# Nanobody substitutions against a Reichenbachiella tetratricopeptide repeat protein

The binder covered a mostly helical surface on a tetratricopeptide repeat protein from Reichenbachiella, where hydrophobic side chains lay among acidic residues and lysines. The target sequence may represent just one domain of the protein. The binder was a 121-residue nanobody (VHH), numbered sequentially along its chain rather than by an antibody scheme.

Target sequence: MEKGSVTKFDKIEDLSIDSADFPDDLVTENLASILEEQENYEKAISMYDKLILKNPEKKTYFASQIEKLKKLI

Starting binder sequence: QVQLVESGGGLVQAGGSLRLSCAASGFTSAIHYAHWYRQAPGKEREWVAAINTRTGDTHYADSVKGRFTISRDNAKNTVYLQMNSLKPEDTAVYYCNVVALFPGGPPEEYWGQGTQVTVSS

The predicted pose of the binder on its target:
């Protein structure tokens, strides 16, 4: 009987497959805007920090949002 | 006066490696975000890789993932692009790009003059 990775806690689970590669749907401009509207400025900044790398065609805009939000903290 | 100087380009055979450097000088604060771009003759400039120099977070274009590595040395104010398994399609002028954040002012974007990479088959 073959033991699967689902029956034991081991290091193989730490090497999750490529299909787990998109928590990127959590890093969005829409969510950053929502966090800003909720006055959660530190999380909004963290979101823009990631967007600069993920979506470089708008990097200057994201940098401007970071500077704006830092003034509100 | 702000300057970005790329170096490390050259002629290399397919399958070879090169390491590009982007030395930043004249900045009053640390570089926060750096990018590499490239432009082949007759093509639009293409984004290659990005790094947040504060956190070390990186992101890569699909065409270079697994072959190129962006890194930094904050003590030298320098960003690197290690290019392995080079292909003729990687032939381009490579440009360093920096976005600098300034307290009390708008962010500023800077470009280097570029360094030529030529990959022969």
């Amino acid at each position: 009987m073959e033991k699967g990775s689902v029956t034991k806690f081991d290091k193989i689970e730490d090497l999750s497959i490529d299909s787990a590669d998109f928590p990127d749907d959590l890093v969005t401009e829409n969510l950053a805007s929502i966090l800003e509207e909720q006055e959660n400025y530190e999380k909004a900044i963290s979101m823009y920090d990631k967007l600069i790398l993920k979506n470089p065609e708008k990097k200057t805009y994201f940098a401007s949002q970071i500077e704006k939000l830092k003034k509100l903290i | 006066q702000v300057q970005l100087v790329e170096s490390g380009g050259g002629l290399v055979q397919a399958g070879g490696s090169l390491r590009l450097s982007c030395a930043a000088s004249g900045f009053t604060s640390a570089i926060h975000y750096a990018h590499w771009y490239r432009q082949a003759p007759g093509k639009e400039r293409e984004w290659v890789a990005a790094i947040n120099t504060r956190t070390g977070d990186t992101h890569y274009a699909d065409s270079v993932k697994g072959r190129f590595t962006i890194s930094r040395d904050n003590a030298k104010n320098t960003v690197y692009l290690q290019m392995n398994s080079l292909k003729p399609e990687d032939t381009a002028v490579y440009y360093c790009n920096v976005v600098a954040l300034f307290p009390g002012g708008p962010p500023e974007e800077y470009w280097g003059q570029g360094t030529q990479v030529t990959v022969s088959s």

None of these binders was made or tested, so every structure and binding effect here is a prediction. In each round, a script made substitutions in the running best, which was initially the starting design.

## Round 1: I51->Y and G104->D

I51->Y and G104->D in the binder, when compared with the running best, were predicted to produce looser binding. I51 in CDR2 had only grazed target L53, and G104 in CDR3 had no lasting contact. The variant could not be placed confidently, and the old contacts did not explain the loss. Both substitutions were dropped.

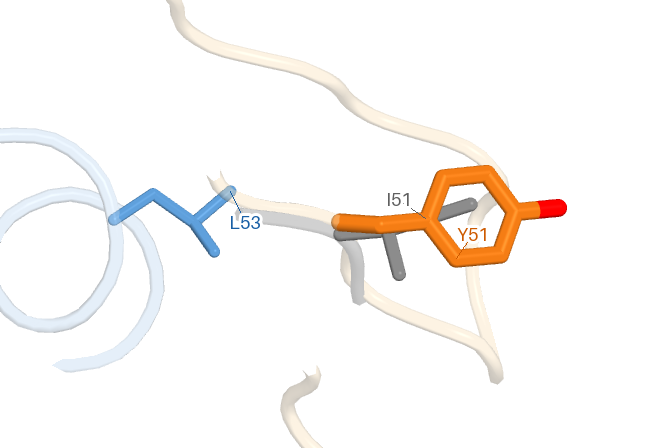
I51->Y beside target L53, with the old side chain in gray, the new one in orange and target residues in blue. These views use one predicted model apiece and draw its polar contacts as dashes; the description keeps to bonds found in a majority of the models.

## Round 2: G104->F and E109->M

For G104->F with E109->M, the model expected binding to fall sharply. E109 in CDR3 had formed a salt bridge with target K59, which uncharged methionine cannot do. That was a plausible cause, although G104 changed too and no reliable pose emerged. Neither was kept.

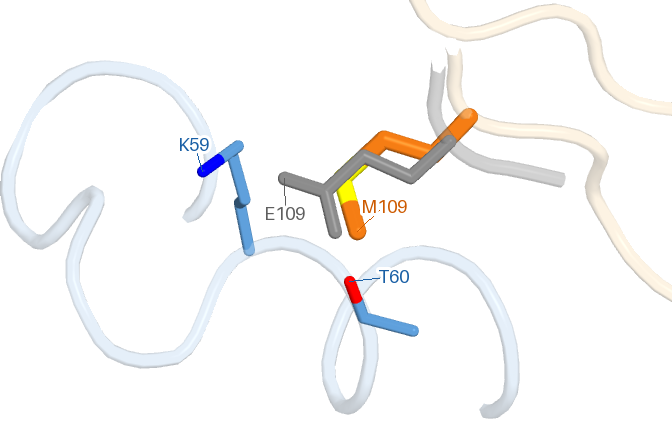
E109->M near target K59 and T60, with the variant laid onto the earlier pose.

## Round 3: L101->P and P107->I

The predicted effect of L101->P and P107->I on binding was neutral. In CDR3, I107 lay against target A63, S64 and E67, as proline had. P101 kept leucine's contact with target E67 but lost A63, while binder E109 gained packing against target K59. This patch seemed to accept other nonpolar shapes, but the running best stood.

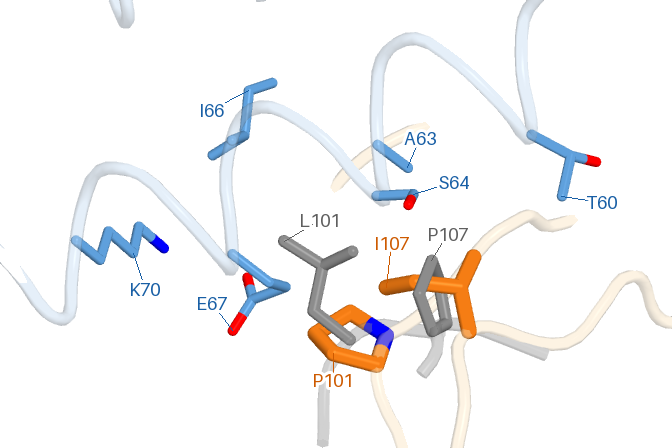
P107->I and L101->P near target T60, A63, S64, I66, E67 and K70.

## Round 4: G104->S and P107->I

G104->S and P107->I were predicted to bind more loosely than the running best, and were discarded. No dependable pose showed whether I107 still covered target A63, S64 and E67. Since I107 had been tolerated alongside P101, suspicion fell on G104. Glycine allows backbone shapes that other residues resist, and CDR3 may have needed that freedom.

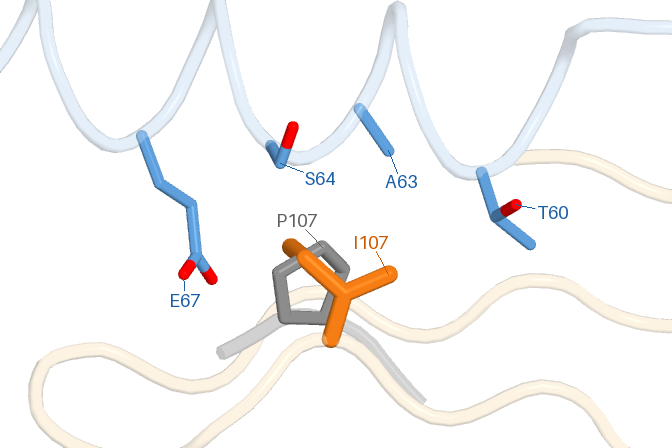
P107->I near target T60, A63, S64 and E67.

## Round 5: H59->L and V99->Q

For H59->L with V99->Q, the model expected a large fall in binding. Binder H59 in CDR2 had rested on target L53 and K54, and V99 in CDR3 on target K59. Glutamine may have been too polar for the lysine's hydrocarbon stem, or leucine a poor substitute for the flat histidine ring. The pose was uncertain, and both were rejected.

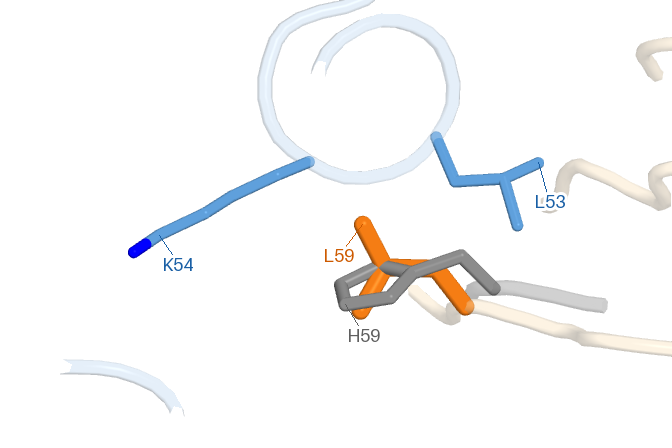
H59->L beside target L53 and K54.

## Round 6: H35->K and I51->L

The predicted effect of H35->K and I51->L on binding was strongly negative. H35 in CDR1 had sat against target I52 and K59, whereas I51 only brushed target L53. A new positive charge beside target K59 could have been repelled, but no trustworthy pose was available to check this. The pair was dropped.

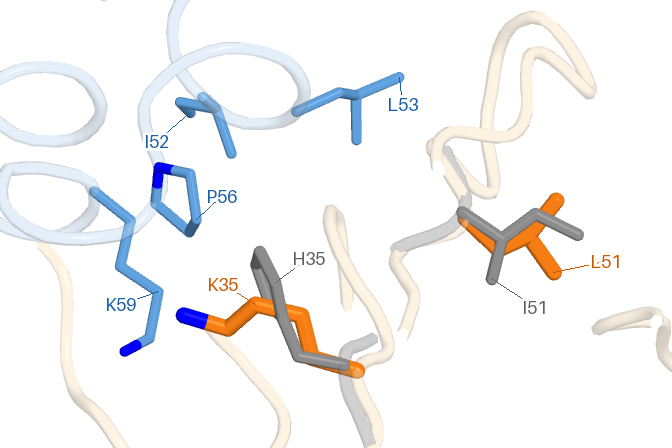
H35->K and I51->L near target I52, L53, P56 and K59, laid onto the earlier pose.

## Round 7: P103->A

P103->A in the binder, compared with the running best, gave equivalent predicted binding. This CDR3 proline had just reached target E67, and alanine made no steady contact. Because the substitution came alone, it suggested that neither the ring nor that faint contact mattered much. P103 stayed.

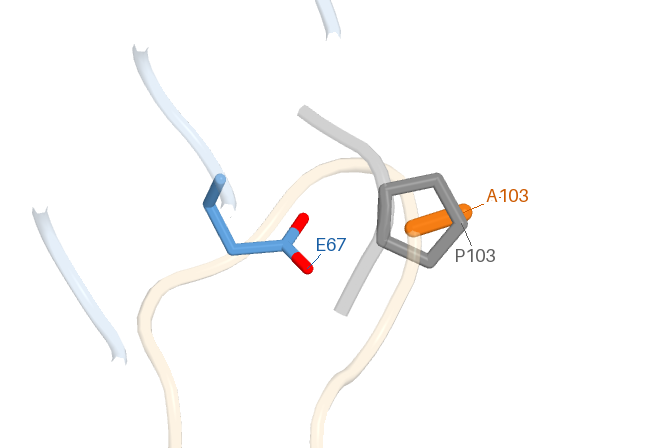
P103->A near target E67.

## Round 8: D57->K and G105->A

For D57->K with G105->A, the model expected binding to fall. D57 in CDR2 had lightly touched target K50 and L53, and G105 in CDR3 had skimmed target E67. Alanine may have constrained the loop, or lysine may have fitted poorly. With no confident placement, the two could not be separated, and neither was retained.

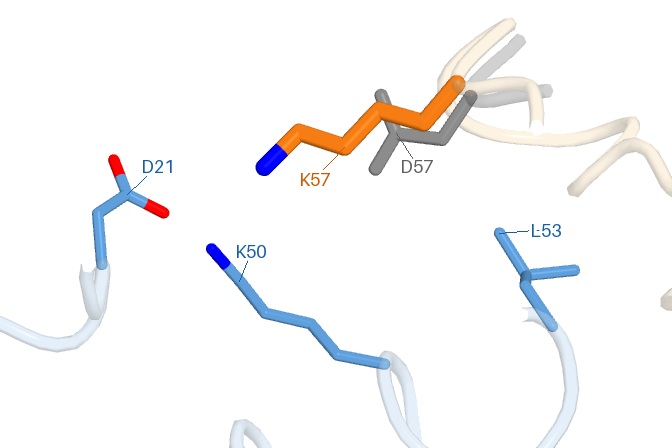
D57->K near target D21, K50 and L53.

## Round 9: Y33->Q and L101->T

The predicted effect of Y33->Q and L101->T on binding was strongly negative. Y33 in CDR1 had hydrogen-bonded to target D49 and lain against D49 and I52, while L101 covered target A63 and E67. Both replacements were smaller and more polar, so lost packing was a likely explanation, though the pose was unresolved. Both were discarded.

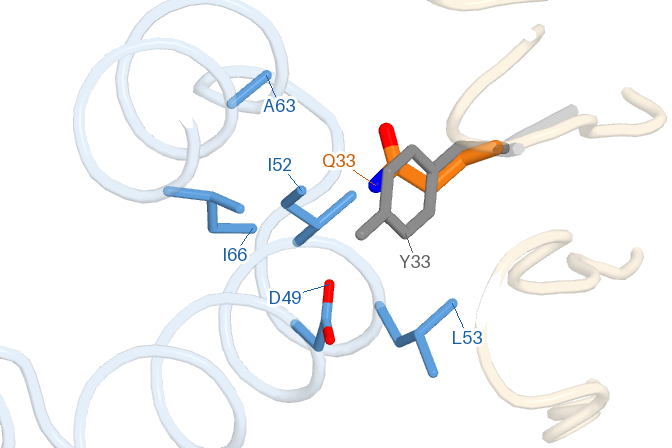
Y33->Q among target D49, I52, L53, A63 and I66.

## Round 10: Y33->R and H35->L

Y33->R and H35->L were predicted to produce much looser binding than the running best. Arginine could in principle pair with target D49, but the substitutions removed both rings that had rested on target I52. That perhaps cost more than a new charge could return. No convincing pose was found, and the running best stood.

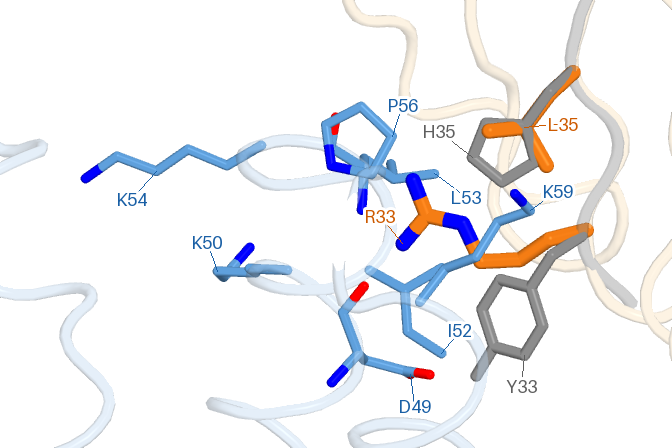
Y33->R and H35->L near target D49, I52, L53 and K59, laid onto the earlier pose.

## Round 11: H32->S and P103->R

For H32->S with P103->R, the model expected binding to hold. Neither histidine nor serine at CDR1 position 32 engaged the target steadily. R103 lost proline's slight contact with target E67 and formed no salt bridge, despite the complementary charge. Both positions seemed peripheral in this variant, which was not carried forward.

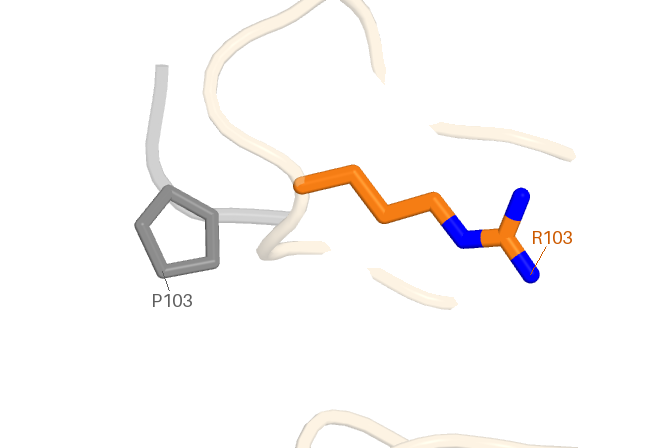
P103->R, with the old binder laid onto the new pose and no target residue close enough to draw.

## Round 12: N52->H and F102->W

The predicted effect of N52->H and F102->W on binding was negative. Binder N52 in CDR2 had leaned on target L53, and F102 in CDR3 had scarcely reached target E67. Both side chains grew, so crowding was possible, but the model could not settle on a pose. Neither was kept.

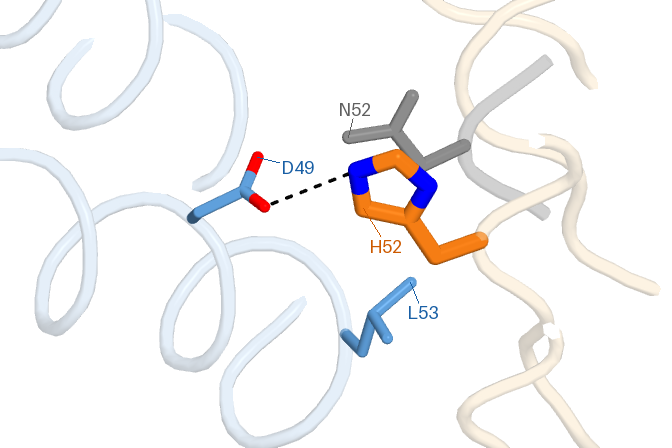
N52->H beside target D49 and L53.

## Round 13: A50->M and P103->H

A50->M and P103->H in the binder were predicted to produce far looser binding than the running best, and were rejected. Binder A50 in CDR2 had pressed its methyl group against target L53. Position 103 had already tolerated alanine and arginine, so an oversized methionine was the likelier cause, although no reliable pose confirmed it.

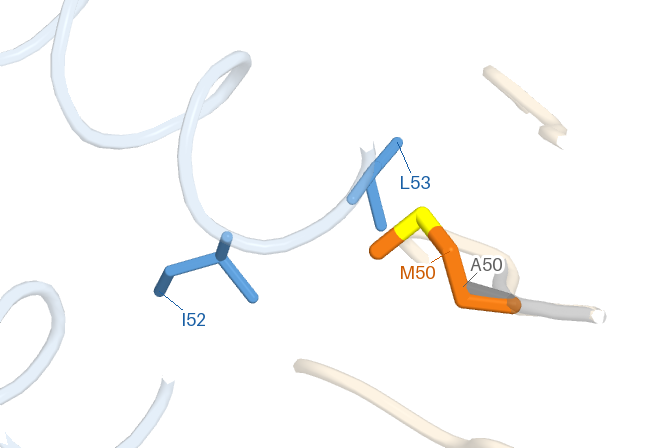
A50->M near target I52 and L53, laid onto the earlier pose.

## Round 14: H32->K and V99->L

For H32->K with V99->L, the model expected binding to rise. Valine had reached only target K59, whereas the longer leucine also met target I52 and A63, apparently filling a hydrophobic space. K32, like histidine, had no steady contact here. The new contacts pointed to L99, though it was not tried alone. Both substitutions entered the new running best.

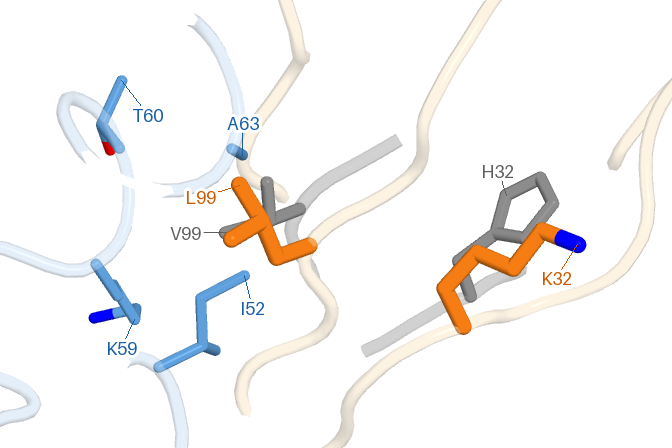
V99->L and H32->K, with target I52, K59, T60 and A63.

## Round 15: A50->G and P107->L

The predicted effect of A50->G and P107->L on binding was strongly negative. Without its methyl group, binder position 50 hardly touched target L53, and binder N52 also lost its packing there. L107 kept proline's contact with target A63 but not S64. Thinner packing at both patches probably explained the drop, and neither substitution was kept.

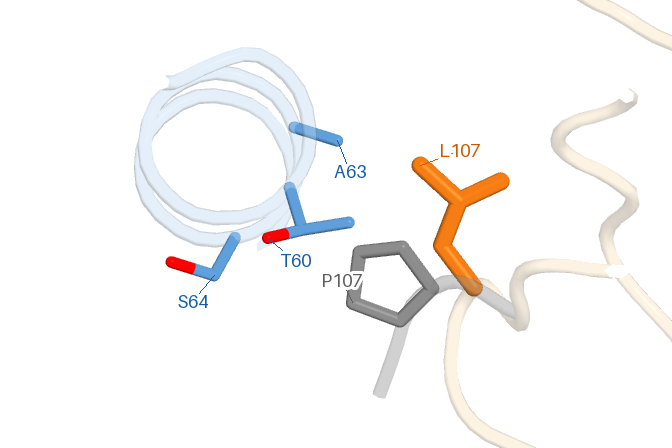
P107->L near target T60, A63 and S64.

## Round 16: D57->R and P103->G

D57->R and P103->G, compared with the running best, gave equivalent predicted binding. Arginine lay along target K50 and L53, which aspartate had only grazed, and formed a salt bridge with target D24. The G103 backbone hydrogen-bonded to target E67. Repulsion between R57 and target K50, or a floppier CDR3, may have offset these gains. The running best was unchanged.

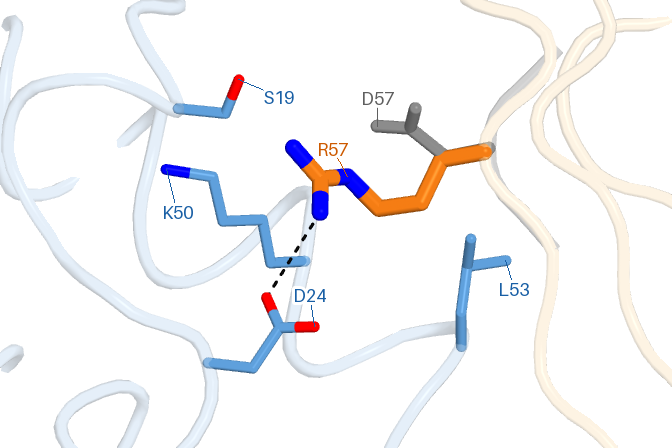
D57->R near target S19, D24, K50 and L53, with the old binder laid onto the new pose.

## Round 17: Y33->F and T58->V

For Y33->F with T58->V, the model expected binding to hold. Phenylalanine still rested on target D49 and I52 but made no hydrogen bond, and binder N52 also lost one to D49. In CDR2, V58 gave up threonine's faint contact with target L53, while binder E109 gained packing on target K59. The ring at position 33 seemed more important than its hydroxyl. Neither substitution was adopted.

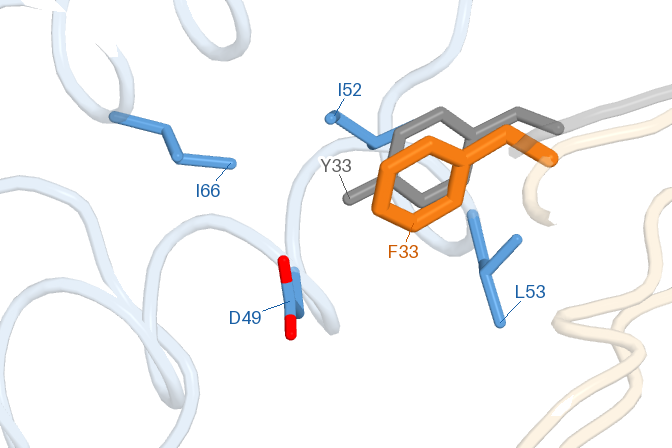
Y33->F among target D49, I52, L53 and I66.

## Round 18: T55->S and D57->R

The predicted effect of T55->S and D57->R on binding was positive, and the pair became part of the running best. R57 again lay along target L53 and the like-charged K50, this time forming a salt bridge with target D21. CDR2 position 55 made no steady contact before or after. Binder P107 gained packing on target T60 and E109 on target K59, while N52 lost it on target L53. Since R57 had brought no net gain alongside G103, it could not be credited alone.

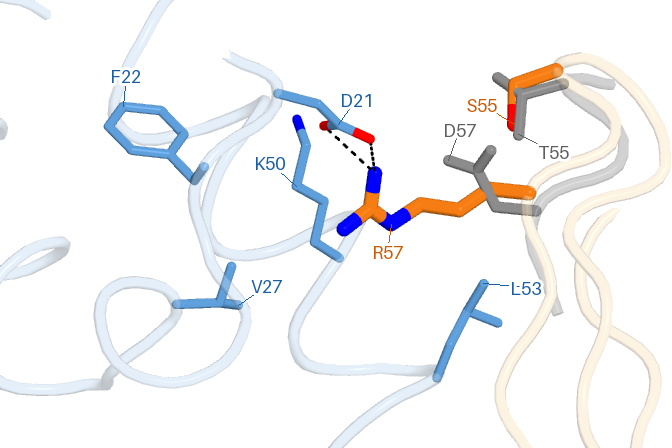
D57->R and T55->S, with target D21, F22, V27, K50 and L53.

## Round 19: A34->V

A34->V in the binder, compared with the running best, was predicted to produce tighter binding, and was kept. Neither side chain at this CDR1 position touched the target steadily, so contacts did not explain the gain. Valine may have filled the nanobody's core better and steadied the neighboring Y33 and H35.

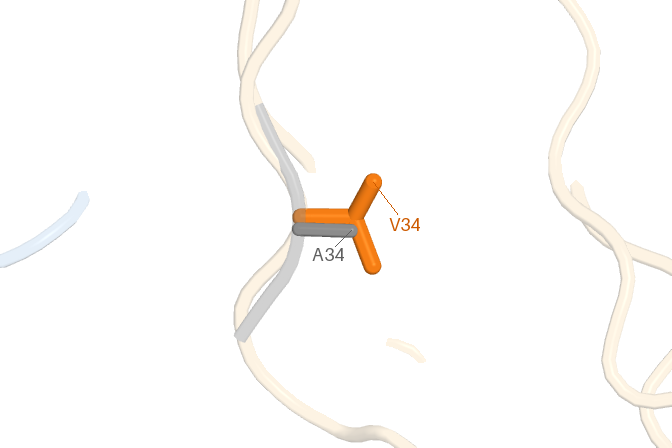
A34->V, with no target residue close enough to draw.

## The final design

The best design overall carried H32->K, A34->V, T55->S, D57->R and V99->L. It was predicted to bind far better than the start, with a confidently modelled interface. In this complex, binder K32 formed a salt bridge with target D49 that had not appeared when the lysine was introduced, and R57 paired with target D24.

Final binder sequence: QVQLVESGGGLVQAGGSLRLSCAASGFTSAIKYVHWYRQAPGKEREWVAAINTRSGRTHYADSVKGRFTISRDNAKNTVYLQMNSLKPEDTAVYYCNVLALFPGGPPEEYWGQGTQVTVSS

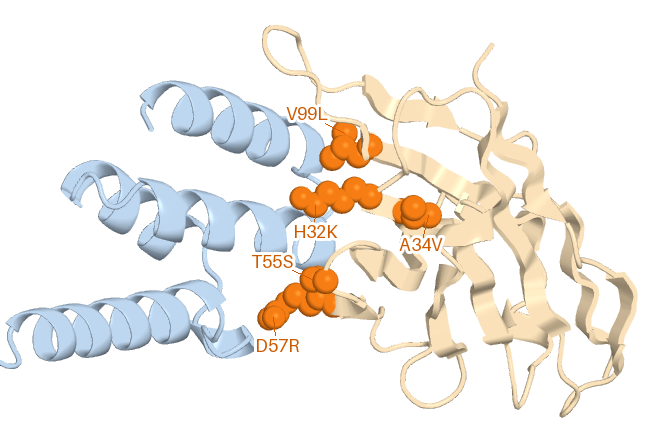
The whole final complex, with the target in pale blue, the binder in pale orange and side chains that differ from the start as orange spheres.

## What this target wants from a binder

The predictions favored close nonpolar packing around target I52, L53 and A63. On the binder, that meant an aromatic ring at 33, leucine at 99, and alanine at 50, where both larger and smaller residues appeared in much poorer designs. Nonpolar residues at 101 and 107 covered the helix around target A63, and H35 and H59 were best left in place.

Around this packing, the favored design offered E109 and a framework Y37 hydrogen bond to target K59, and framework W47 to target P56. Binder K32, Y33 and N52 met target D49, while arginine at 57 reached toward target D21 or D24. Valine at 34 helped without a direct contact, and position 103 tolerated several side chains.

The predictions argued against losing the ring at 33 or the charge at 109, putting lysine at 35 or a polar residue at 99, and replacing G104. Those warnings all came from paired substitutions, so the blame on any single position remained an inference.